# Substitutions in a minibinder against a DUF3658 domain-containing protein

The target is a DUF3658 domain-containing protein from unclassified Acidovorax.

Target sequence: MSRTKTSDFQLHEDIRCVGGESDNQEPDGPLSAGQQARIEALSQRQVAAADDALMSAAAPHWQKVARLVAEVMTSNWPNKPSGIADVYYAQRVDLLVQKGILEAQGDLRRMRFSEVRLAISQKPT

Starting binder sequence: MSLVDYFFNNPDFLEALLSKASGMSLPEVERLARDFADDFGASEEDKPKFVKFLLYLRRRRRREQA

Predicted structure:
Amino acid sequence: MSRTKTSDFQLHEDIRCVGGESDNQEPDGPLSAGQQARIEALSQRQVAAADDALMSAAAPHWQKVARLVAEVMTSNWPNKPSGIADVYYAQRVDLLVQKGILEAQGDLRRMRFSEVRLAISQKPT
Amino acid sequence: MSLVDYFFNNPDFLEALLSKASGMSLPEVERLARDFADDFGASEEDKPKFVKFLLYLRRRRRREQA
């Protein structure tokens, strides 16, 4: 059997077969060495611009991380780097959660199965 | 994995691209597709294939919304 299976897609819209999702919820990535090198070469300005884009696209309601990342990758914003993979943006989302800018639920290593929203950071007291 | 395999497993990215492409001219769609393929490190050989794929899906999406 060939290694390069013709997986352009399947005519599996008829997958009434039991089993449902077959992906087993694998974690995102990993990044290739080339992808990692491009990330490591980003300037501070480019990193800040990506974080700003994520914060600007985030909403006060829960949304899937993959949806947020997709919006950022398909829009134009100042200092947007070229050639940067989706996993990078998911890593930045995790950092924004760690900083308390976003709230999260689910496993942030799986952007298709986790959600974020803008944190309610104006907590009085 | 190929970009087609990627989209099969990542419908949110497909939806984001198609949502934007629906309102664009065909040259703008080609640019969007090439830029996105660059983000995933696609070869110059694979970019035209992805452009054709996105154009096909855009046409199908527009018929579904008619």
């Amino acid at each position: 059997m060939s290694r390069t299976k013709t997986s352009d897609f399947q005519l599996h819209e008829d997958i009434r077969c039991v089993g449902g999702e077959s992906d087993n919820q694998e974690p995102d990535g990993p990044l290739s060495a080339g992808q990692q090198a491009r990330i490591e070469a980003l300037s501070q300005r480019q990193v800040a611009a990506a974080d700003d884009a994520l914060m600007s696209a985030a909403a006060p309601h829960w949304q899937k991380v993959a949806r947020l990342v997709a919006e950022v990758m398909t829009s134009n914003w100042p200092n947007k780097p070229s050639g940067i993979a989706d996993v990078y943006y998911a890593q930045r989302v995790d950092l924004l959660v760690q900083k308390g800018i976003l709230e999260a639920q689910g496993d942030l290593r799986r952007m298709r199965f986790s959600e974020v929203r803008l944190a309610i950071s104006q907590k009085p007291t | 994995m190929s970009l087609v395999d990627y989209f099969f497993n990542n419908p949110d990215f497909l939806e984001a691209l198609l949502s934007k492409a629906s309102g664009m001219s065909l040259p703008e769609v080609e640019r969007l597709a090439r830029d996105f393929a660059d983000d995933f490190g696609a070869s110059e050989e694979d970019k035209p294939k992805f452009v054709k794929f996105l154009l096909y899906l855009r046409r199908r999406r527009r018929r579904e919304q008619a």

All structures here are computer models, and every effect on binding is predicted from them rather than measured.

## Lysine 20 to glutamate and aspartate 39 to asparagine

This candidate is predicted to weaken binding greatly, so the starting sequence remains the working design. On binder helix 2, Lys20 forms a salt bridge with target Glu71 and rests against target Thr74. On helix 3, Asp39 touches target Met73 and hydrogen-bonds to the backbone of target Gly83. Glutamate might repel Glu71, but the candidate cannot be placed reliably, and either substitution could be responsible.

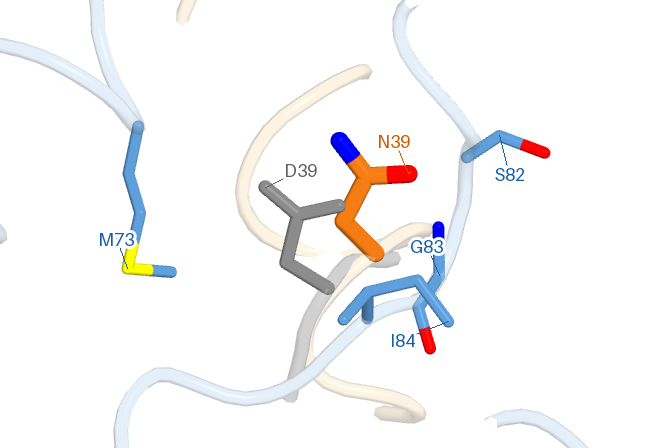
Aspartate 39 (gray) to asparagine (orange), overlaid on the earlier pose, with target Met73 and Gly83 in blue. Each close-up shows one of several predicted models, with close polar atoms joined by dashes; the text follows the consensus of the predictions, so the two can differ.

## Aspartate 12 to tryptophan and aspartate 39 to serine

Together, these substitutions are predicted to weaken binding. Tryptophan removes the charge that pairs binder Asp12, on helix 2, with target Lys64, while serine may be too short for Asp39's backbone hydrogen bond. No dependable pose emerges to support either explanation.

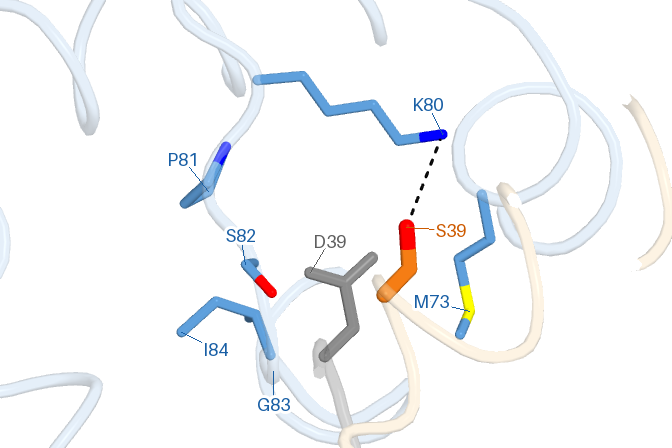
Aspartate 39 to serine, near target Met73, Gly83 and Ile84.

## Serine 2 to threonine and phenylalanine 13 to methionine

This pair is predicted to strengthen binding, and both enter the working design. Binder loop position 2 makes no lasting target contact either way. On helix 2, Phe13 lies against target Val69, Ala70, Met73 and Asp86, whereas Met13 keeps only Ala70 and Met73. The binder shifts, separating its Phe36 from target Thr74 and its Phe40 from target Met73. Flexible methionine may fit better than a rigid ring, though the lost contacts do not explain the gain.

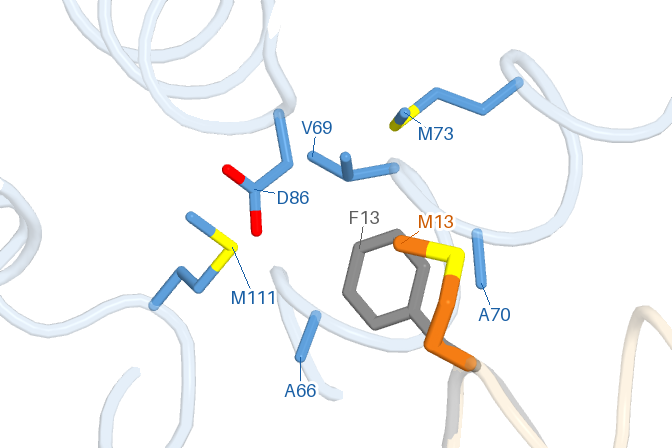
Phenylalanine 13 to methionine, with target Val69, Ala70, Met73 and Asp86.

## Methionine 13 to lysine

Lysine here is predicted to weaken binding sharply. Binder Met13 sits against nonpolar target Ala70 and Met73, and its replacement leaves no reliable pose. The likely cost is burying a charge on a patch that accommodates hydrophobic methionine or phenylalanine.

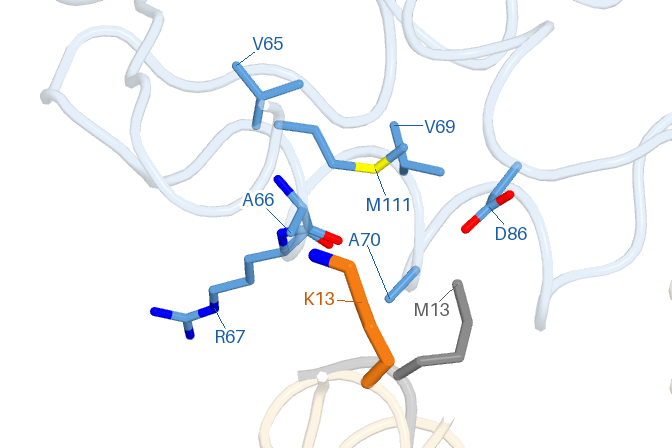
Methionine 13 to lysine, overlaid on the earlier pose, near target Ala66, Ala70 and Asp86.

## Phenylalanine 8 to tryptophan

The larger ring is predicted to weaken binding. Phe8, on binder helix 1, has no consistent target partner, and the candidate's placement is uncertain, so the contacts offer no explanation.

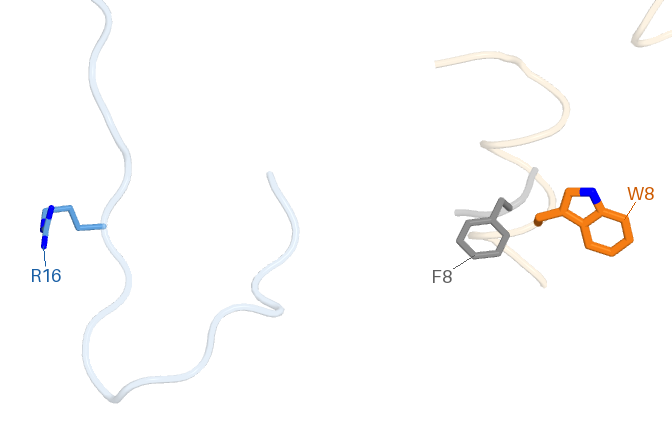
Phenylalanine 8 to tryptophan, with target Arg16.

## Tyrosine 6 to arginine and asparagine 10 to phenylalanine

Binding is predicted to weaken greatly with this pair. Tyr6, on binder helix 1, contacts and hydrogen-bonds to target Asp86, while Asn10 in the following loop grazes target Arg112. Arginine may not reproduce tyrosine's geometry despite its complementary charge, or phenylalanine may crowd the loop. Both ideas are tentative without a trustworthy pose.

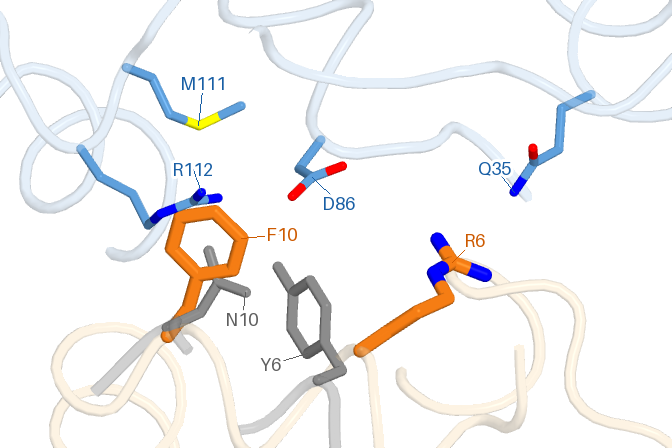
Tyrosine 6 to arginine and asparagine 10 to phenylalanine, overlaid on the earlier pose beside target Asp86 and Arg112.

## Phenylalanine 8 to threonine

Threonine is predicted to weaken binding severely. Binder Phe8 has no persistent target contact to lose, yet the candidate finds no convincing placement. Threonine's low helix propensity might unsettle helix 1, although that would not explain the tryptophan result.

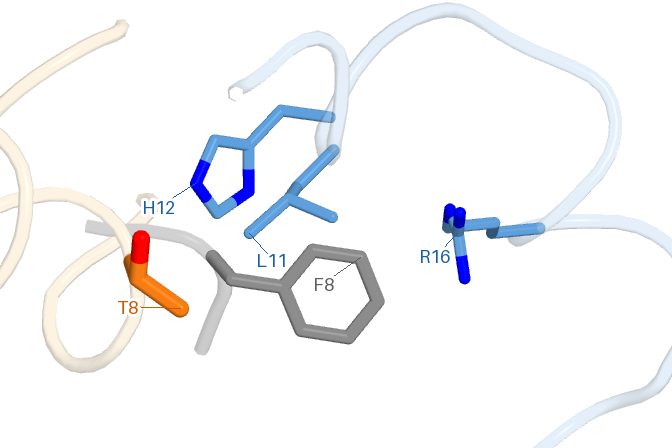
Phenylalanine 8 to threonine, with target Leu11, His12 and Arg16.

## Alanine 16 to valine

This substitution is predicted to strengthen binding greatly and joins the working design. Ala16, on binder helix 2, reaches only target Ala70, while valine also meets Arg67 and Glu71. Its extra methyl groups probably fill space along the target helix.

As the pose adjusts, binder Asn10 settles against target Arg112, binder Met13 meets target Asp86, and binder Lys20 hydrogen-bonds to the backbone of target Glu71. Binder Asp12, Met13 and Leu17 lose contact with target Arg67, Met73 and Thr74, respectively.

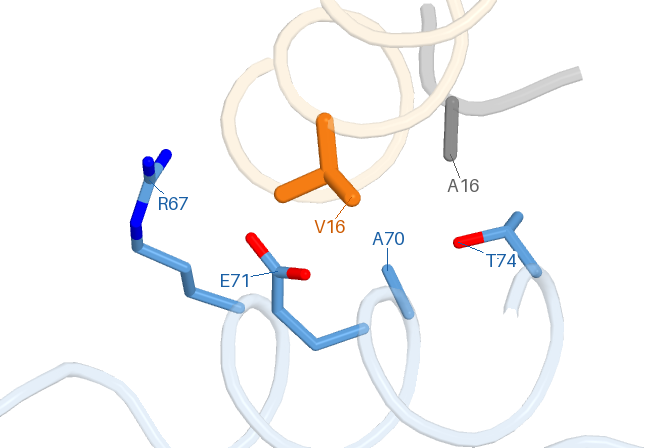
Alanine 16 to valine, with target Arg67, Ala70 and Glu71.

## Aspartate 12 to proline

Predicted binding is essentially unchanged, so aspartate stays. Proline trades the salt bridge to target Lys64 for packing across target Lys64, Ala66 and Arg67. Binder Lys20 also loses its hydrogen bond to the target Glu71 backbone, and binder Asp39 its packing against target Gly83. The broader contact may offset these losses.

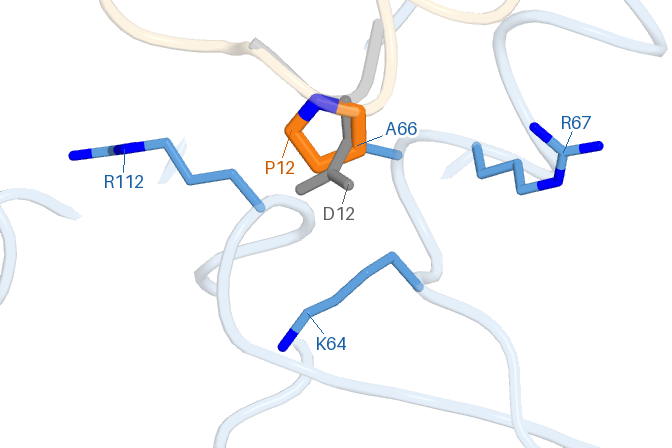
Aspartate 12 to proline, beside target Lys64, Ala66 and Arg67.

## Glycine 23 to lysine and phenylalanine 36 to leucine

The combination is predicted to strengthen binding, and both substitutions are carried forward. The pose moves, but Leu36 on binder helix 3 covers target Met73 and Thr74 as phenylalanine did. Binder position 23 has no regular target partner before or after. Lysine may stabilize helix 2 relative to glycine, or leucine may fit more comfortably; neither effect is isolated.

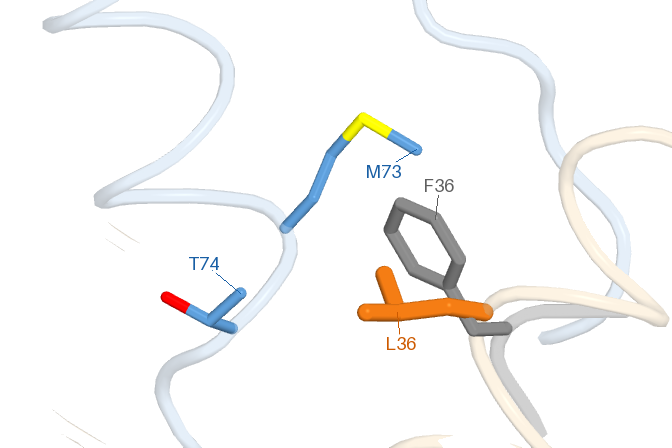
Phenylalanine 36 to leucine, with target Met73 and Thr74.

## Valine 4 to lysine and phenylalanine 40 to isoleucine

This candidate is predicted to weaken binding substantially. Position 4, on binder helix 1, stays out of the interface. On helix 3, Phe40 reaches target Met73 and Asp86, but the shorter isoleucine holds neither. The binder repositions: its Tyr6 loses the hydrogen bond to target Asp86, its Asn10 leaves target Arg112, and its Met13 exchanges target Asp86 for Met73 and Thr74. Losing the ring is a plausible cause, though it is not tested alone.

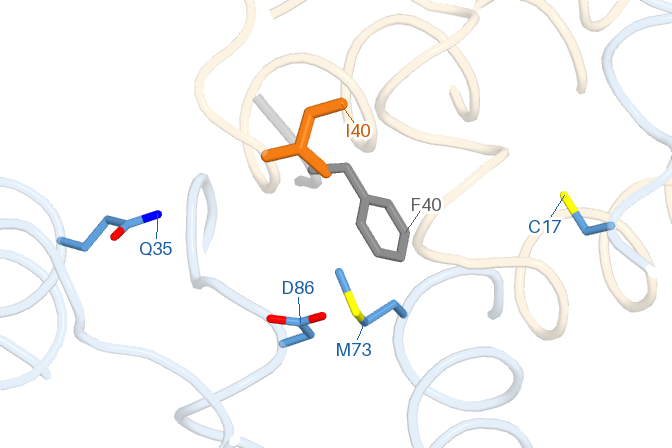
Phenylalanine 40 to isoleucine, near target Met73 and Asp86.

## Threonine 2 to serine and phenylalanine 8 to lysine

Little change in binding is predicted, and neither substitution is kept. The pose shifts, with neither binder position steadily engaging the target. Position 8 apparently does not require a ring in this background, despite the earlier results with other replacements.

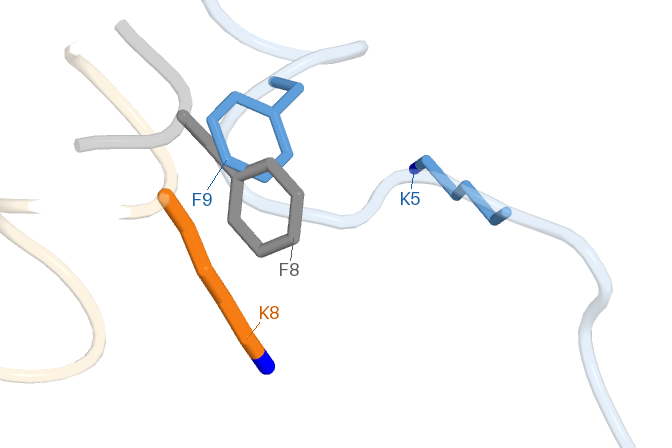
Phenylalanine 8 to lysine, with target Lys5 and Phe9.

## Phenylalanine 50 to glutamine and arginine 60 to glycine

These substitutions are predicted to weaken binding greatly. Both lie on binder helix 4, without sustained target contact. Elsewhere, binder Asp39 loses its backbone-to-backbone hydrogen bond with target Ala85, although binder Asn10, Met13 and Asp39 gain interactions with target Arg112, Val69 and Ile84, respectively. The effect may travel through the binder's fold.

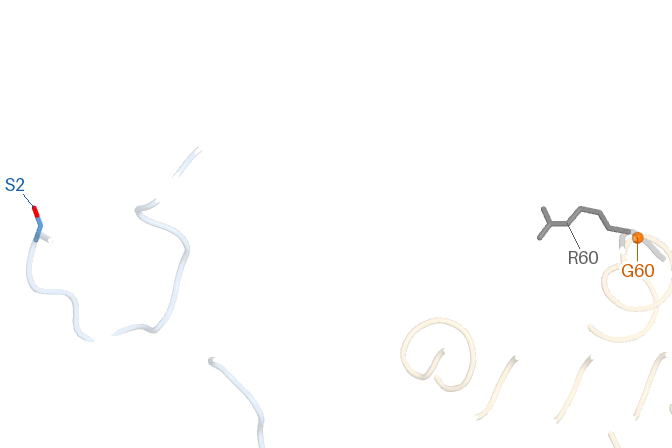
Arginine 60 to glycine, with target Ser2.

## Phenylalanine 40 to tyrosine

Adding a hydroxyl leaves predicted binding about level, and phenylalanine is retained. Binder Tyr40 preserves the packing against target Met73 and Asp86, adding a hydrogen bond to Asp86 and a backbone-mediated one with target Gln35. Binder Lys20 also gains one to the target Thr74 backbone. The new bonds may only repay the cost of stripping water from polar groups.

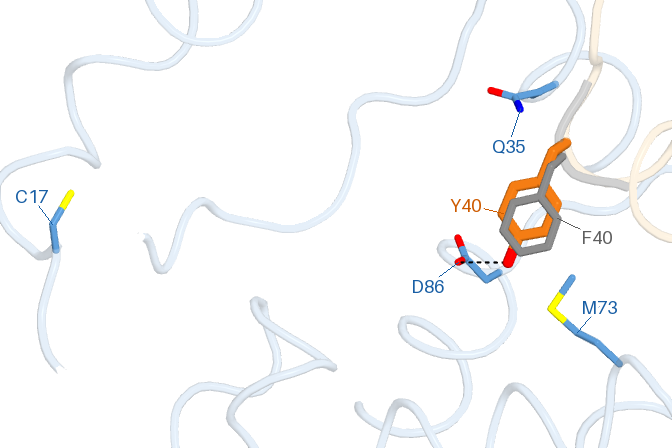
Phenylalanine 40 to tyrosine, with target Gln35, Met73 and Asp86.

## Aspartate 39 to glutamate and phenylalanine 53 to tyrosine

Binding is predicted to weaken sharply. Binder Asp39 touches target Met73 and hydrogen-bonds to the target backbone at Gly83, Ile84 and Ala85, whereas Glu39 merely rests against Gly83. Binder Leu32 also loses target Thr74. Glutamate's extra methylene probably misplaces the carboxylate, but binder position 53, off the interface on helix 4, may contribute.

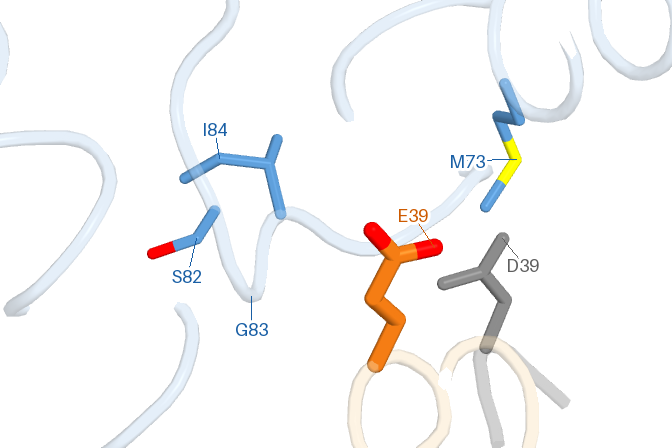
Aspartate 39 to glutamate, beside target Met73, Gly83 and Ile84.

## Leucine 3 to alanine and phenylalanine 53 to tyrosine

This pairing is predicted to weaken binding. Neither position, on binder helices 1 and 4, holds a target contact. In the shifted pose, binder Val16 leaves target Glu71 and binder Asp39 loses its bond to target Ala85, while contacts form with target Val69 and Ile84. Both substitutions reduce hydrophobicity and could disturb the binder's internal packing.

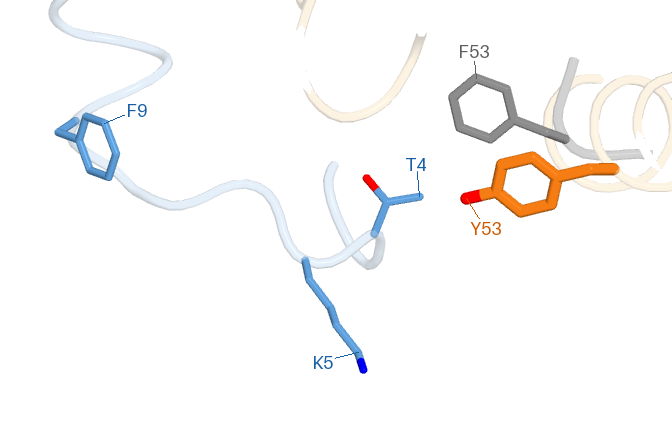
Phenylalanine 53 to tyrosine, with target Thr4, Lys5 and Phe9.

## Phenylalanine 50 to asparagine

On its own, this substitution is predicted to weaken binding greatly. Neither side chain consistently touches the target, yet binder Asp39 again loses its bond to target Ala85 and leans onto Ile84. Together with the glutamine candidate, this suggests that binder Phe50 supports the fold in a way polar amides cannot.

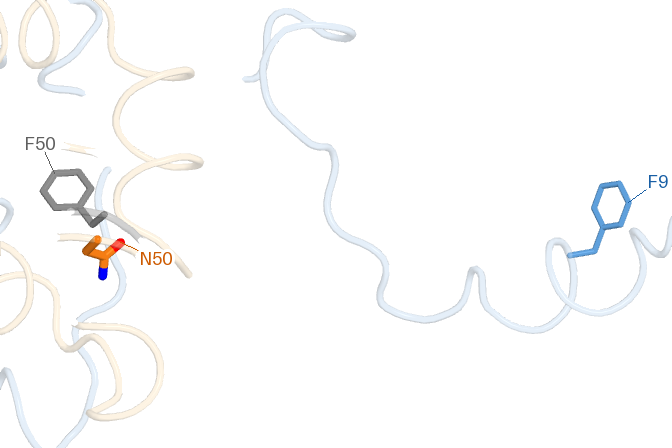
Phenylalanine 50 to asparagine, with target Phe9.

## Glutamate 45 to tryptophan and aspartate 46 to tyrosine

Predicted binding holds roughly steady, and the pair is not adopted. Binder positions 45, in a loop, and 46, on helix 4, remain outside the interface, so the rings seem to have no target surface to cover. The pose shifts, bringing binder Met13 against target Val69.

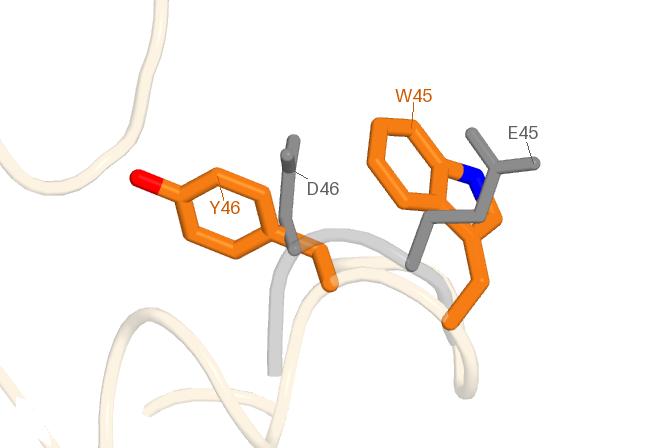
Glutamate 45 to tryptophan and aspartate 46 to tyrosine, with the earlier binder overlaid on the new pose and no target residue close enough to draw.

## The final design

The best design combines serine 2 to threonine, phenylalanine 13 to methionine, alanine 16 to valine, glycine 23 to lysine and phenylalanine 36 to leucine. It is predicted to bind much more strongly than the start, with a confidently modelled interface.

Final binder sequence: MTLVDYFFNNPDMLEVLLSKASKMSLPEVERLARDLADDFGASEEDKPKFVKFLLYLRRRRRREQA

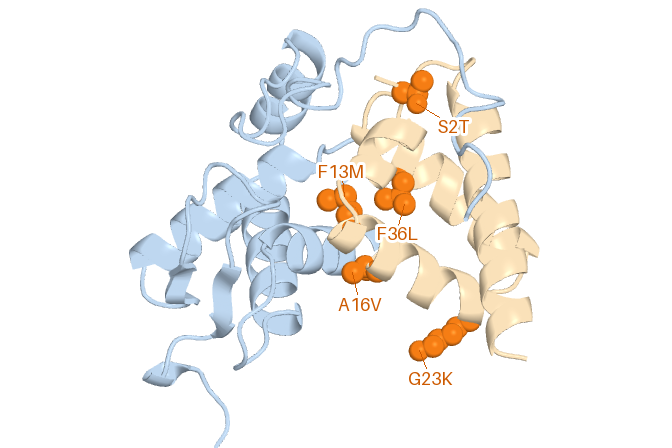
The final complex, with the target pale blue, the binder pale orange and the substituted side chains as orange spheres.

## What the predictions favor

Along the target helix from Ala66 to Thr74, the predictions favor moderately sized hydrophobic binder residues: Met13, Val16, Leu32 and Leu36. Valine has the clearest support, since its gain comes from a single substitution. Binder position 40 suits an aromatic ring, phenylalanine or tyrosine, against target Met73 and Asp86.

Around this patch, the favored designs keep binder Asp39 bonded to the target backbone from Gly83 to Ala85, Lys20 paired with target Glu71, Tyr6 bonded to target Asp86, and Asn9 and Asn10 beside target Arg112. Support for these comes from modelled contacts and paired substitutions only. Binder Asp12's salt bridge appears replaceable by proline packing.

The predictions argue against a positive charge at binder position 13, threonine or tryptophan at 8, and polar amides in place of Phe50, even though the last two positions lie outside the interface. Every candidate replacing Asp39 also fares worse, so the predictions favor preserving both its length and its charge.